# Design review: a minibinder against a DUF2141 domain-containing protein

The binder covers a patch of strands and loops, rich in methionine and phenylalanine, on a DUF2141 domain-containing protein from Alphaproteobacteria. All structures and substitution effects here are computed rather than measured.

Target sequence: MFKPALIAALVGLVAQPVNAETLTVHFSKLTPKGTLMVALYKGEEAYKGGKPAAAQQVTVSADTATATFDVEPGQYGLKMFHDVNGNGKMDTNPFGMPVEPFAFSNNAKGRMGPATWADAVFEVKGDTTQDIAF

Starting binder, 91 residues: MDIENMSLEELRKLYREMVEELREYLERMGVGEEEFKGYVEDVRKMVLNGEEFPEPDEDFGIELFNKPVGLILLHKIIKVYFRIRELEAQQ

Modelled complex:
Amino acid sequence: MFKPALIAALVGLVAQPVNAETLTVHFSKLTPKGTLMVALYKGEEAYKGGKPAAAQQVTVSADTATATFDVEPGQYGLKMFHDVNGNGKMDTNPFGMPVEPFAFSNNAKGRMGPATWADAVFEVKGDTTQDIAF
Amino acid sequence: MDIENMSLEELRKLYREMVEELREYLERMGVGEEEFKGYVEDVRKMVLNGEEFPEPDEDFGIELFNKPVGLILLHKIIKVYFRIRELEAQQ
């Protein structure tokens, strides 16, 4: 005699719970126009040159803005720029240097290039916040 | 950038402009003088060995942040400097 509750218990033993954490990114010191282009990278390999795990475009109408991500627990890095003129691209000068504001997780600063993983990495474990000042 | 076909005056102008752009970048990033000297030595070796950075694609989105833009500009500066010195030696 098979009871439905017994089958559900066995199936539940095999099923993995879906764990999604909320990452909230709070931006400040923005020029109140254009769009924030925000990329979230899971792990060092993705951060150094892989594809983002998630990305958002956030319309900027004030000196602050917020983006939220639903992601698995883990180690992450953020790369972002403020497309102030709204052309959808990181503007550079004729020498290839970025002229639009940019930022990294932990408010990390790059040296001769983007901020390193060591400086930008943060852990998502429970509800997590990043406070980024431009 | 075709430095082999540029005049000495064009090269000197380009050199001054690139140096100023790098200076502004270094100040924005907070790069110290001793740290910068290290970068100069490393990139000088690259130039002398004929080593190049990969050219970025025309896509100027997030992928631009995967490139060491400061080192790339420094590499260009050193190449232009060597070309200027080469032309000056021919005078």
């Amino acid at each position: 005699m098979f009871k439905p509750a017994l089958i559900a218990a066995l199936v539940g033993l095999v099923a993995q719970p879906v764990n999604a954490e909320t990452l909230t990114v709070h931006f400040s010191k923005l020029t109140p126009k254009g769009t924030l282009m925000v990329a979230l990278y899971k792990g060092e390999e993705a951060y150094k040159g892989g594809k983002p795990a998630a990305a958002q475009q956030v319309t900027v109408s004030a000196d602050t803005a917020t983006a939220t991500f639903d992601v698995e627990p883990g180690q992450y890095g953020l790369k972002m720029f403020h497309d102030v003129n709204g052309n959808g691209k990181m503007d550079t000068n004729p020498f290839g240097m970025p002229v639009e504001p940019f930022a990294f997780s932990n408010n990390a600063k790059g040296r001769m290039g983007p901020a390193t993983w060591a400086d930008a990495v943060f852990e998502v474990k429970g509800d997590t916040t990043q406070d980024i000042a431009f | 950038m075709d430095i082999e076909n540029m005049s000495l005056e064009e090269l000197r102008k380009l050199y001054r402009e690139m140096v100023e752009e790098l200076r502004e970048y270094l100040e924005r990033m907070g790069v110290g003088e001793e740290e910068f000297k290290g970068y100069v030595e490393d990139v000088r070796k690259m130039v002398l060995n004929g080593e190049e950075f990969p050219e970025p694609d025309e896509d100027f989105g997030i992928e631009l942040f995967n490139k060491p833009v400061g080192l790339i500009l420094l590499h260009k500066i050193i190449k232009v400097y060597f070309r200027i010195r080469e032309l000056e030696a021919q005078q």

Each variant is built on and compared with the best design so far, called the template.

## 1. Leucine 14 to phenylalanine

Leu14, in the binder's first helix, only grazes target Phe95. With phenylalanine here, predicted affinity is flat. The ring packs against Phe95, apparently adding little where other binder residues already make contact. The starting design remains the template.

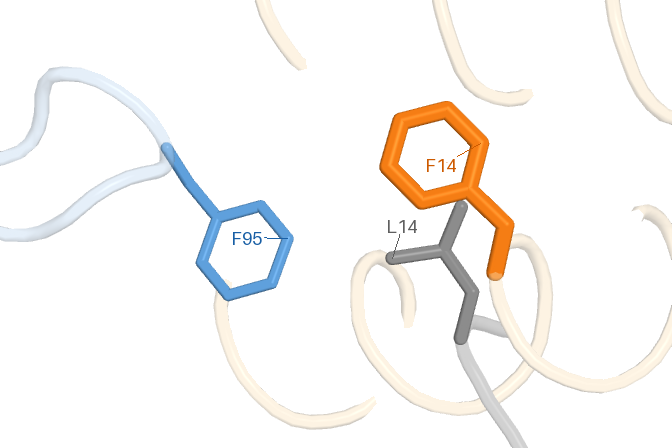
Leucine 14 to phenylalanine beside target Phe95, with the old side chain gray, the new one orange and the target blue. Here and below, any dashes link polar atoms that lie close in one sampled model; the text follows the consensus of the predictions, so the two can differ.

## 2. Isoleucine 62 to leucine and proline 68 to leucine

Ile62, in the binder's third helix, rests on target Phe81, while Pro68 in the following loop brushes target Met112, Gly113 and Pro114. Modeling suggests that the pair loosens binding, and neither is kept. No reliable pose emerges, so contacts cannot explain the loss or assign it to either substitution.

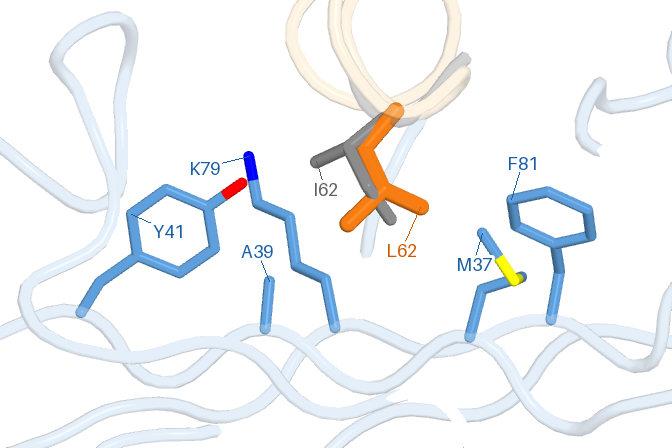
Isoleucine 62 to leucine near target Ala39, Lys79 and Phe81.

## 3. Glutamate 21 to serine

Glu21, in the binder's first helix, hydrogen-bonds to target Asn93 and lies against Phe95. The substitution greatly enhances predicted affinity, and Ser21 enters the template.

Serine keeps both contacts. Elsewhere, binder Tyr25 reaches target Pro98 and binder Ile62 reaches target Lys79 and Met80, though binder Val69 loses a backbone hydrogen bond to target Met112. A small, neutral side chain may satisfy Asn93 without the cost of holding a charge beside a hydrophobic loop.

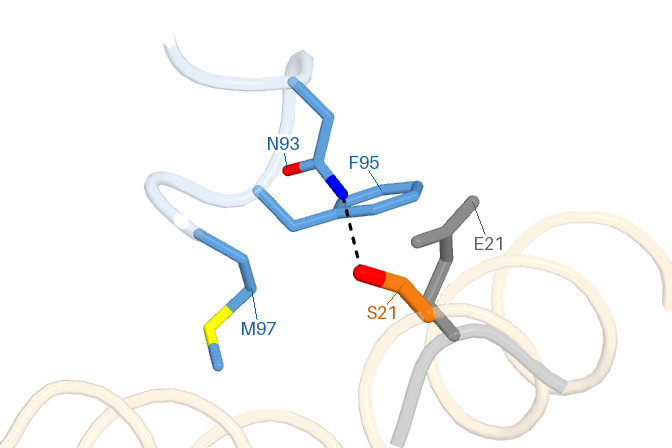
Glutamate 21 to serine near target Asn93, Phe95 and Met97.

## 4. Arginine 28 to serine and methionine 29 to isoleucine

These residues end the binder's first helix, and both touch target Phe102. Arg28 hydrogen-bonds to the target backbone at Pro98 and Glu100, while Met29 contacts target Gly110 and Arg111. Predicted affinity is down, and the template stands.

Ser28 has no stable contact, and Ile29 holds only Arg111. Their withdrawal from Phe102 may contribute, but the two effects cannot be separated.

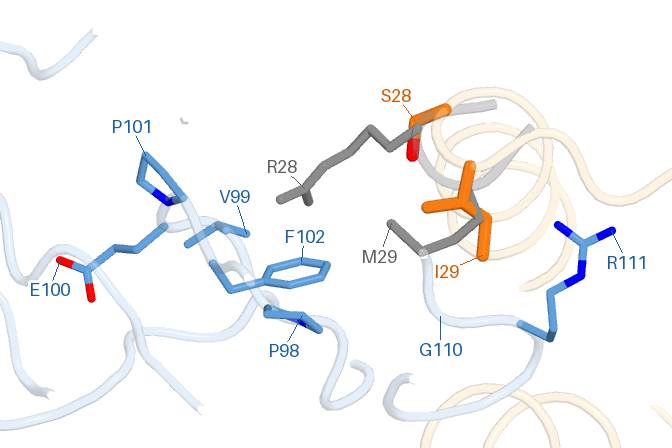
Arginine 28 to serine and methionine 29 to isoleucine near target Pro98, Glu100, Phe102 and Arg111.

## 5. Isoleucine 62 to phenylalanine

Binder Ile62 now sits on the target's strands at Ala39, Lys79, Met80 and Phe81. The modeled complex suggests essentially unchanged binding with phenylalanine. The ring adds target Met37 and Val38 but leaves Met80, and binder Phe60 loses its backbone bond to target Met90. Gains and losses may cancel, and Ile62 stays.

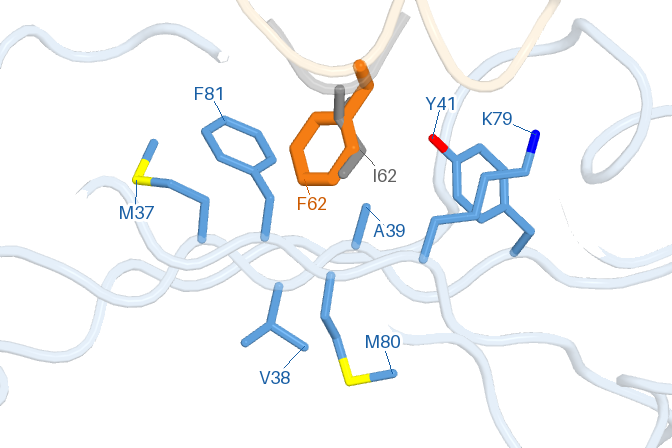
Isoleucine 62 to phenylalanine near target Met37, Val38, Ala39 and Phe81.

## 6. Tyrosine 25 to leucine

From the binder's first helix, Tyr25 packs against target Met97, Pro98 and Met112 and hydrogen-bonds to the Gly113 backbone. The substitution reduces predicted affinity and is dropped. Leucine merely skims Met97, probably lacking the reach and broad face needed to bridge these loops.

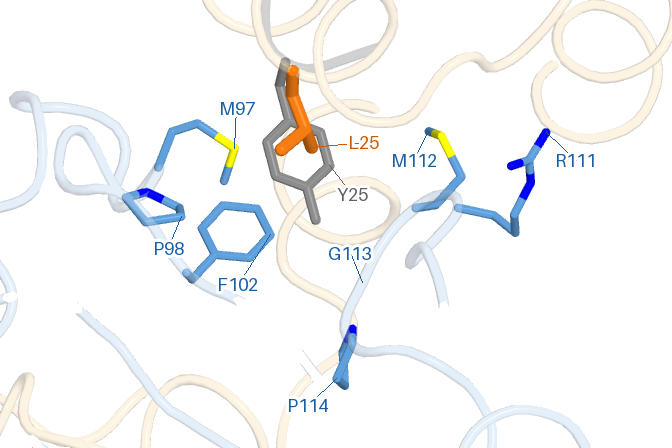
Tyrosine 25 to leucine near target Met97, Pro98, Met112 and Gly113.

## 7. Phenylalanine 65 to tyrosine

Phe65, in the binder's third helix, nestles among target Lys79, Phe81, Met90, Phe102, Phe104 and Pro114, with its backbone hydrogen-bonded to Lys79. Computed affinity goes down, so the template is unchanged.

Tyrosine bonds to the target's Met80 backbone but packs only against Lys79 and Met90, and binder Phe60 and Ile62 also lose contacts. The hydroxyl likely suits this largely nonpolar pocket poorly.

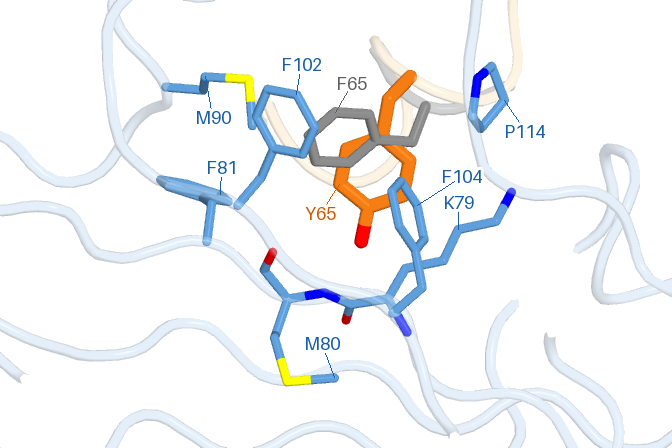
Phenylalanine 65 to tyrosine near target Lys79, Met80, Met90 and Phe102.

## 8. Phenylalanine 65 to serine

Binder Phe65 occupies the same pocket, against target Met90 and three aromatic rings. The model suggests that serine loosens binding, and it is not kept. It makes only glancing contact with target Lys79, Phe104 and Pro114, presumably being too small and polar to fill the space.

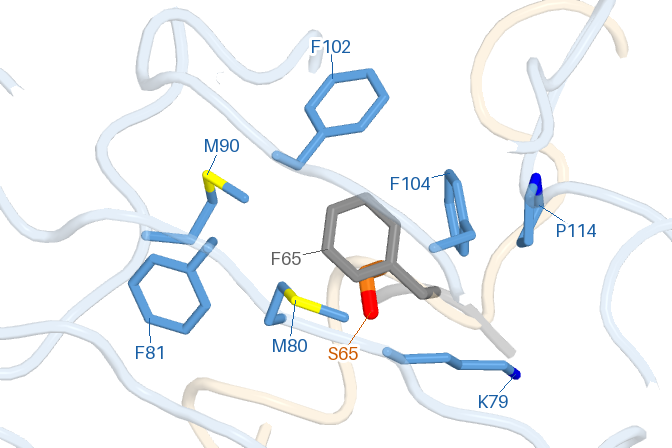
Phenylalanine 65 to serine near target Lys79, Phe104 and Pro114.

## 9. Glycine 70 to tryptophan

Gly70, in the binder's fourth helix, forms a backbone-to-backbone hydrogen bond with target Met112. The substitution sharply reduces predicted affinity, and glycine stays. The variant cannot be placed with confidence, but the close approach of the two backbones plausibly leaves no room for tryptophan.

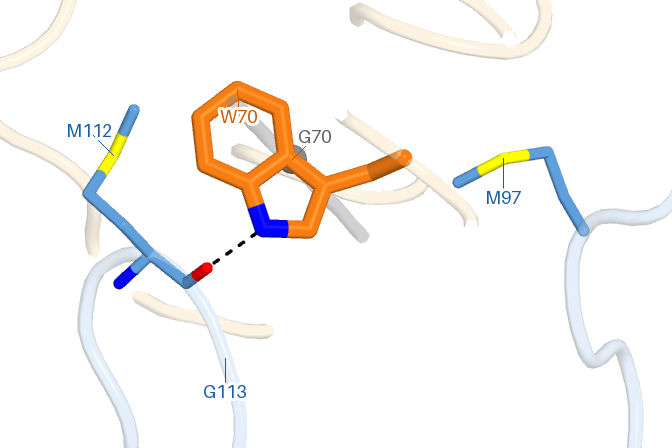
Glycine 70 to tryptophan near target Met97, Met112 and Gly113.

## 10. Valine 31 to alanine

Val31, in the loop after the binder's first helix, leans on target Arg111. Predicted affinity falls with alanine, so valine is retained. Ala31 makes no lasting contact, and binder Gly30 loses its backbone bond to Arg111. Valine's bulk may help position the arginine for that bond.

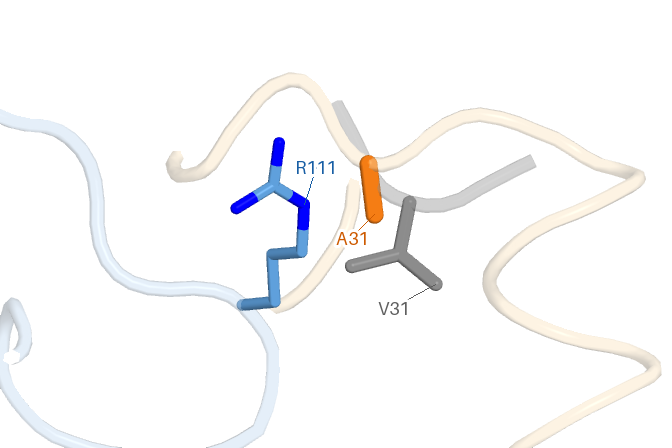
Valine 31 to alanine beside target Arg111.

## 11. Asparagine 66 to tyrosine and proline 68 to tyrosine

Asn66, in the binder's third helix, touches target Gly49 and hydrogen-bonds to Lys79, while binder Pro68 lightly meets the target's Met112 loop. Modeling suggests that the pair loosens binding greatly, and both are dropped. There is no dependable pose to interpret. Crowding or loss of proline's rigidity could contribute, but neither substitution is tested alone.

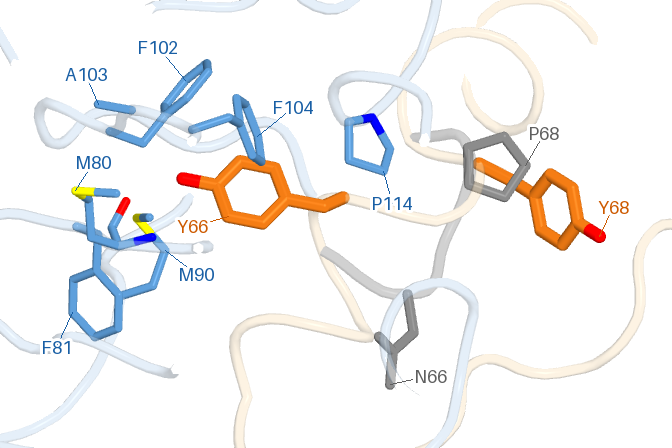
Asparagine 66 to tyrosine and proline 68 to tyrosine, overlaid on the template's pose near target Phe81, Phe102, Phe104 and Pro114.

## 12. Leucine 71 to phenylalanine

Leu71, in the binder's fourth helix, meets target Met112 through packing and a backbone hydrogen bond. The substitution is about neutral for predicted affinity. Phenylalanine preserves both interactions, suggesting that either hydrophobic side chain serves. The template keeps leucine.

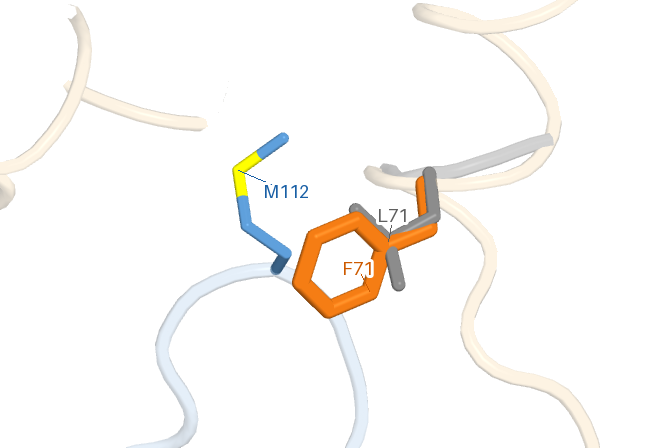
Leucine 71 to phenylalanine beside target Met112.

## 13. Arginine 28 to tryptophan

Binder Arg28 bonds to the target backbone at Pro98 and Glu100 and lies on Phe102. Computed affinity comes out level, and arginine stays. Tryptophan packs along target Glu100, Pro101 and Phe102, which may offset the lost hydrogen bonds, though contacts also shift elsewhere.

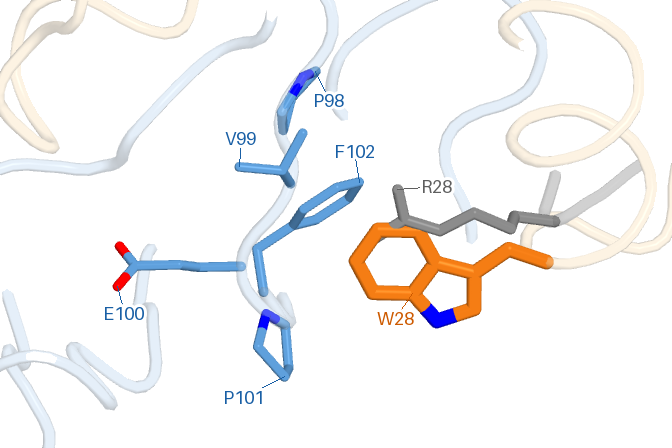
Arginine 28 to tryptophan near target Pro98, Glu100, Pro101 and Phe102.

## 14. Methionine 29 to glutamate

Binder Met29 touches target Phe102, Gly110 and Arg111, and its backbone bonds to Arg111. The modeled complex suggests little change in binding, so methionine remains. Glutamate keeps that bond and the packing against Phe102 and Gly110, and adds a hydrogen bond to the Gly110 backbone. Reach may matter more here than hydrophobicity.

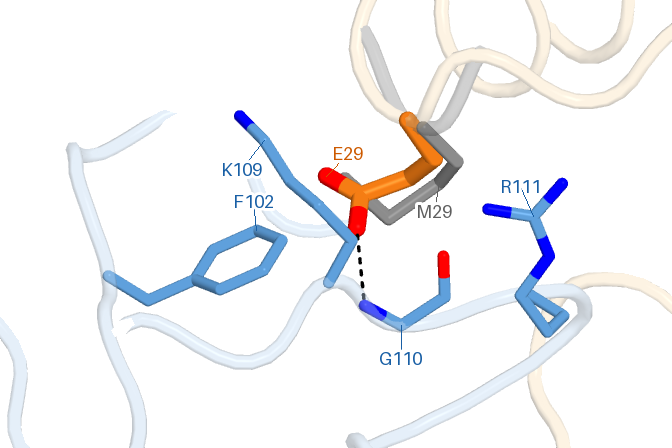
Methionine 29 to glutamate near target Phe102, Gly110 and Arg111.

## 15. Phenylalanine 60 to proline

Phe60, in the loop before the binder's third helix, rests on target Lys89 and shares a backbone hydrogen bond with Met90. The substitution enhances predicted affinity, and Pro60 joins the template.

The backbone bond survives, and binder Asp59 now packs against Lys89 and forms a salt bridge with it. Proline may stiffen the loop while clearing the way for this charge pair.

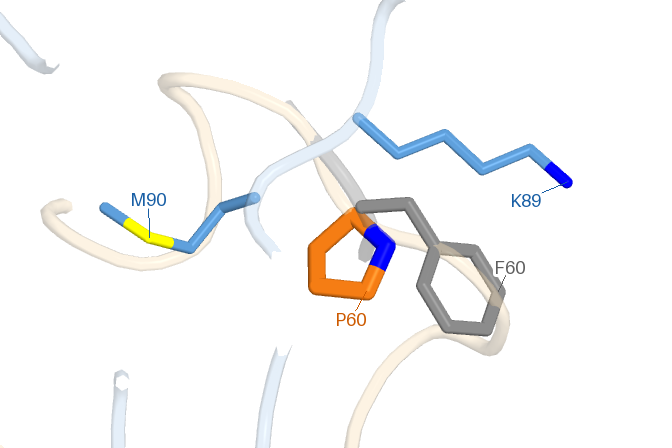
Phenylalanine 60 to proline beside target Lys89 and Met90.

## 16. Leucine 14 to valine and phenylalanine 65 to leucine

In this template, binder Leu14 contacts target Phe95, and binder Phe65 contacts target Lys79, Met90, Phe102, Phe104 and Pro114. Predicted affinity is up, and both substitutions are carried forward.

Val14 still meets Phe95. Leu65 gains target Met80 while giving up Pro114 and the backbone bond to Lys79, and binder Tyr25 loses its bond to target Gly113. Leucine may fit the nonpolar pocket more comfortably, but the gain cannot be credited to either substitution alone.

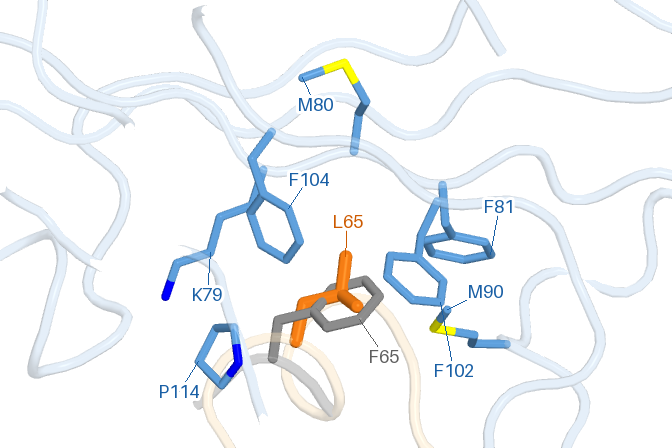
Phenylalanine 65 to leucine near target Lys79, Met80, Met90, Phe102 and Phe104.

## What the target wants

The best design carries Val14, Ser21, Pro60 and Leu65. Its interface is confidently modeled, and its predicted binding is far better than that of the starting design.

Final sequence: MDIENMSLEELRKVYREMVESLREYLERMGVGEEEFKGYVEDVRKMVLNGEEFPEPDEDPGIELLNKPVGLILLHKIIKVYFRIRELEAQQ

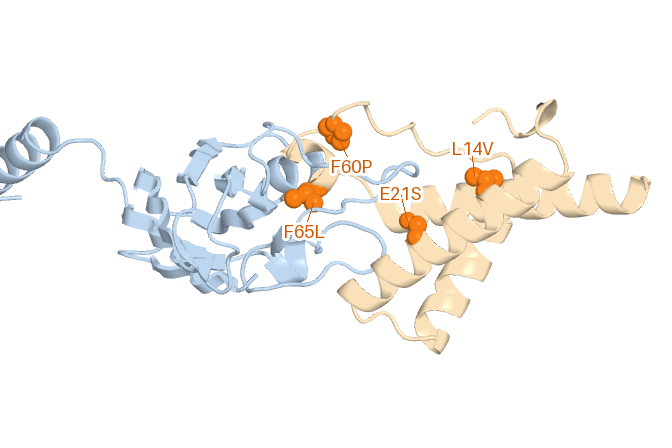
The final complex, with the target pale blue, the binder pale orange and side chains that differ from the start as orange spheres.

The predictions favor hydrophobic packing framed by backbone hydrogen bonds. On the binder, that means a sizable nonpolar residue at 65 in the pocket around target Met90, Phe102 and Phe104, and tyrosine at 25 across target Met97, Pro98 and Met112. They also favor a small polar serine at 21 beside target Asn93, valine at 31 against target Arg111, proline at 60 with Asp59 facing target Lys89, and glycine at 70 against the target's Met112 backbone.

Binder positions 28 and 29 tolerate the long side chains that keep contact with target Phe102, while aromatic replacements at 14, 28, 62 and 71 bring no clear predicted gain. The models argue against hydroxyl-bearing residues at 65, smaller side chains at 25 or 31, and bulk at 70. Replacing Pro68 also warrants caution, although that evidence comes only from paired substitutions.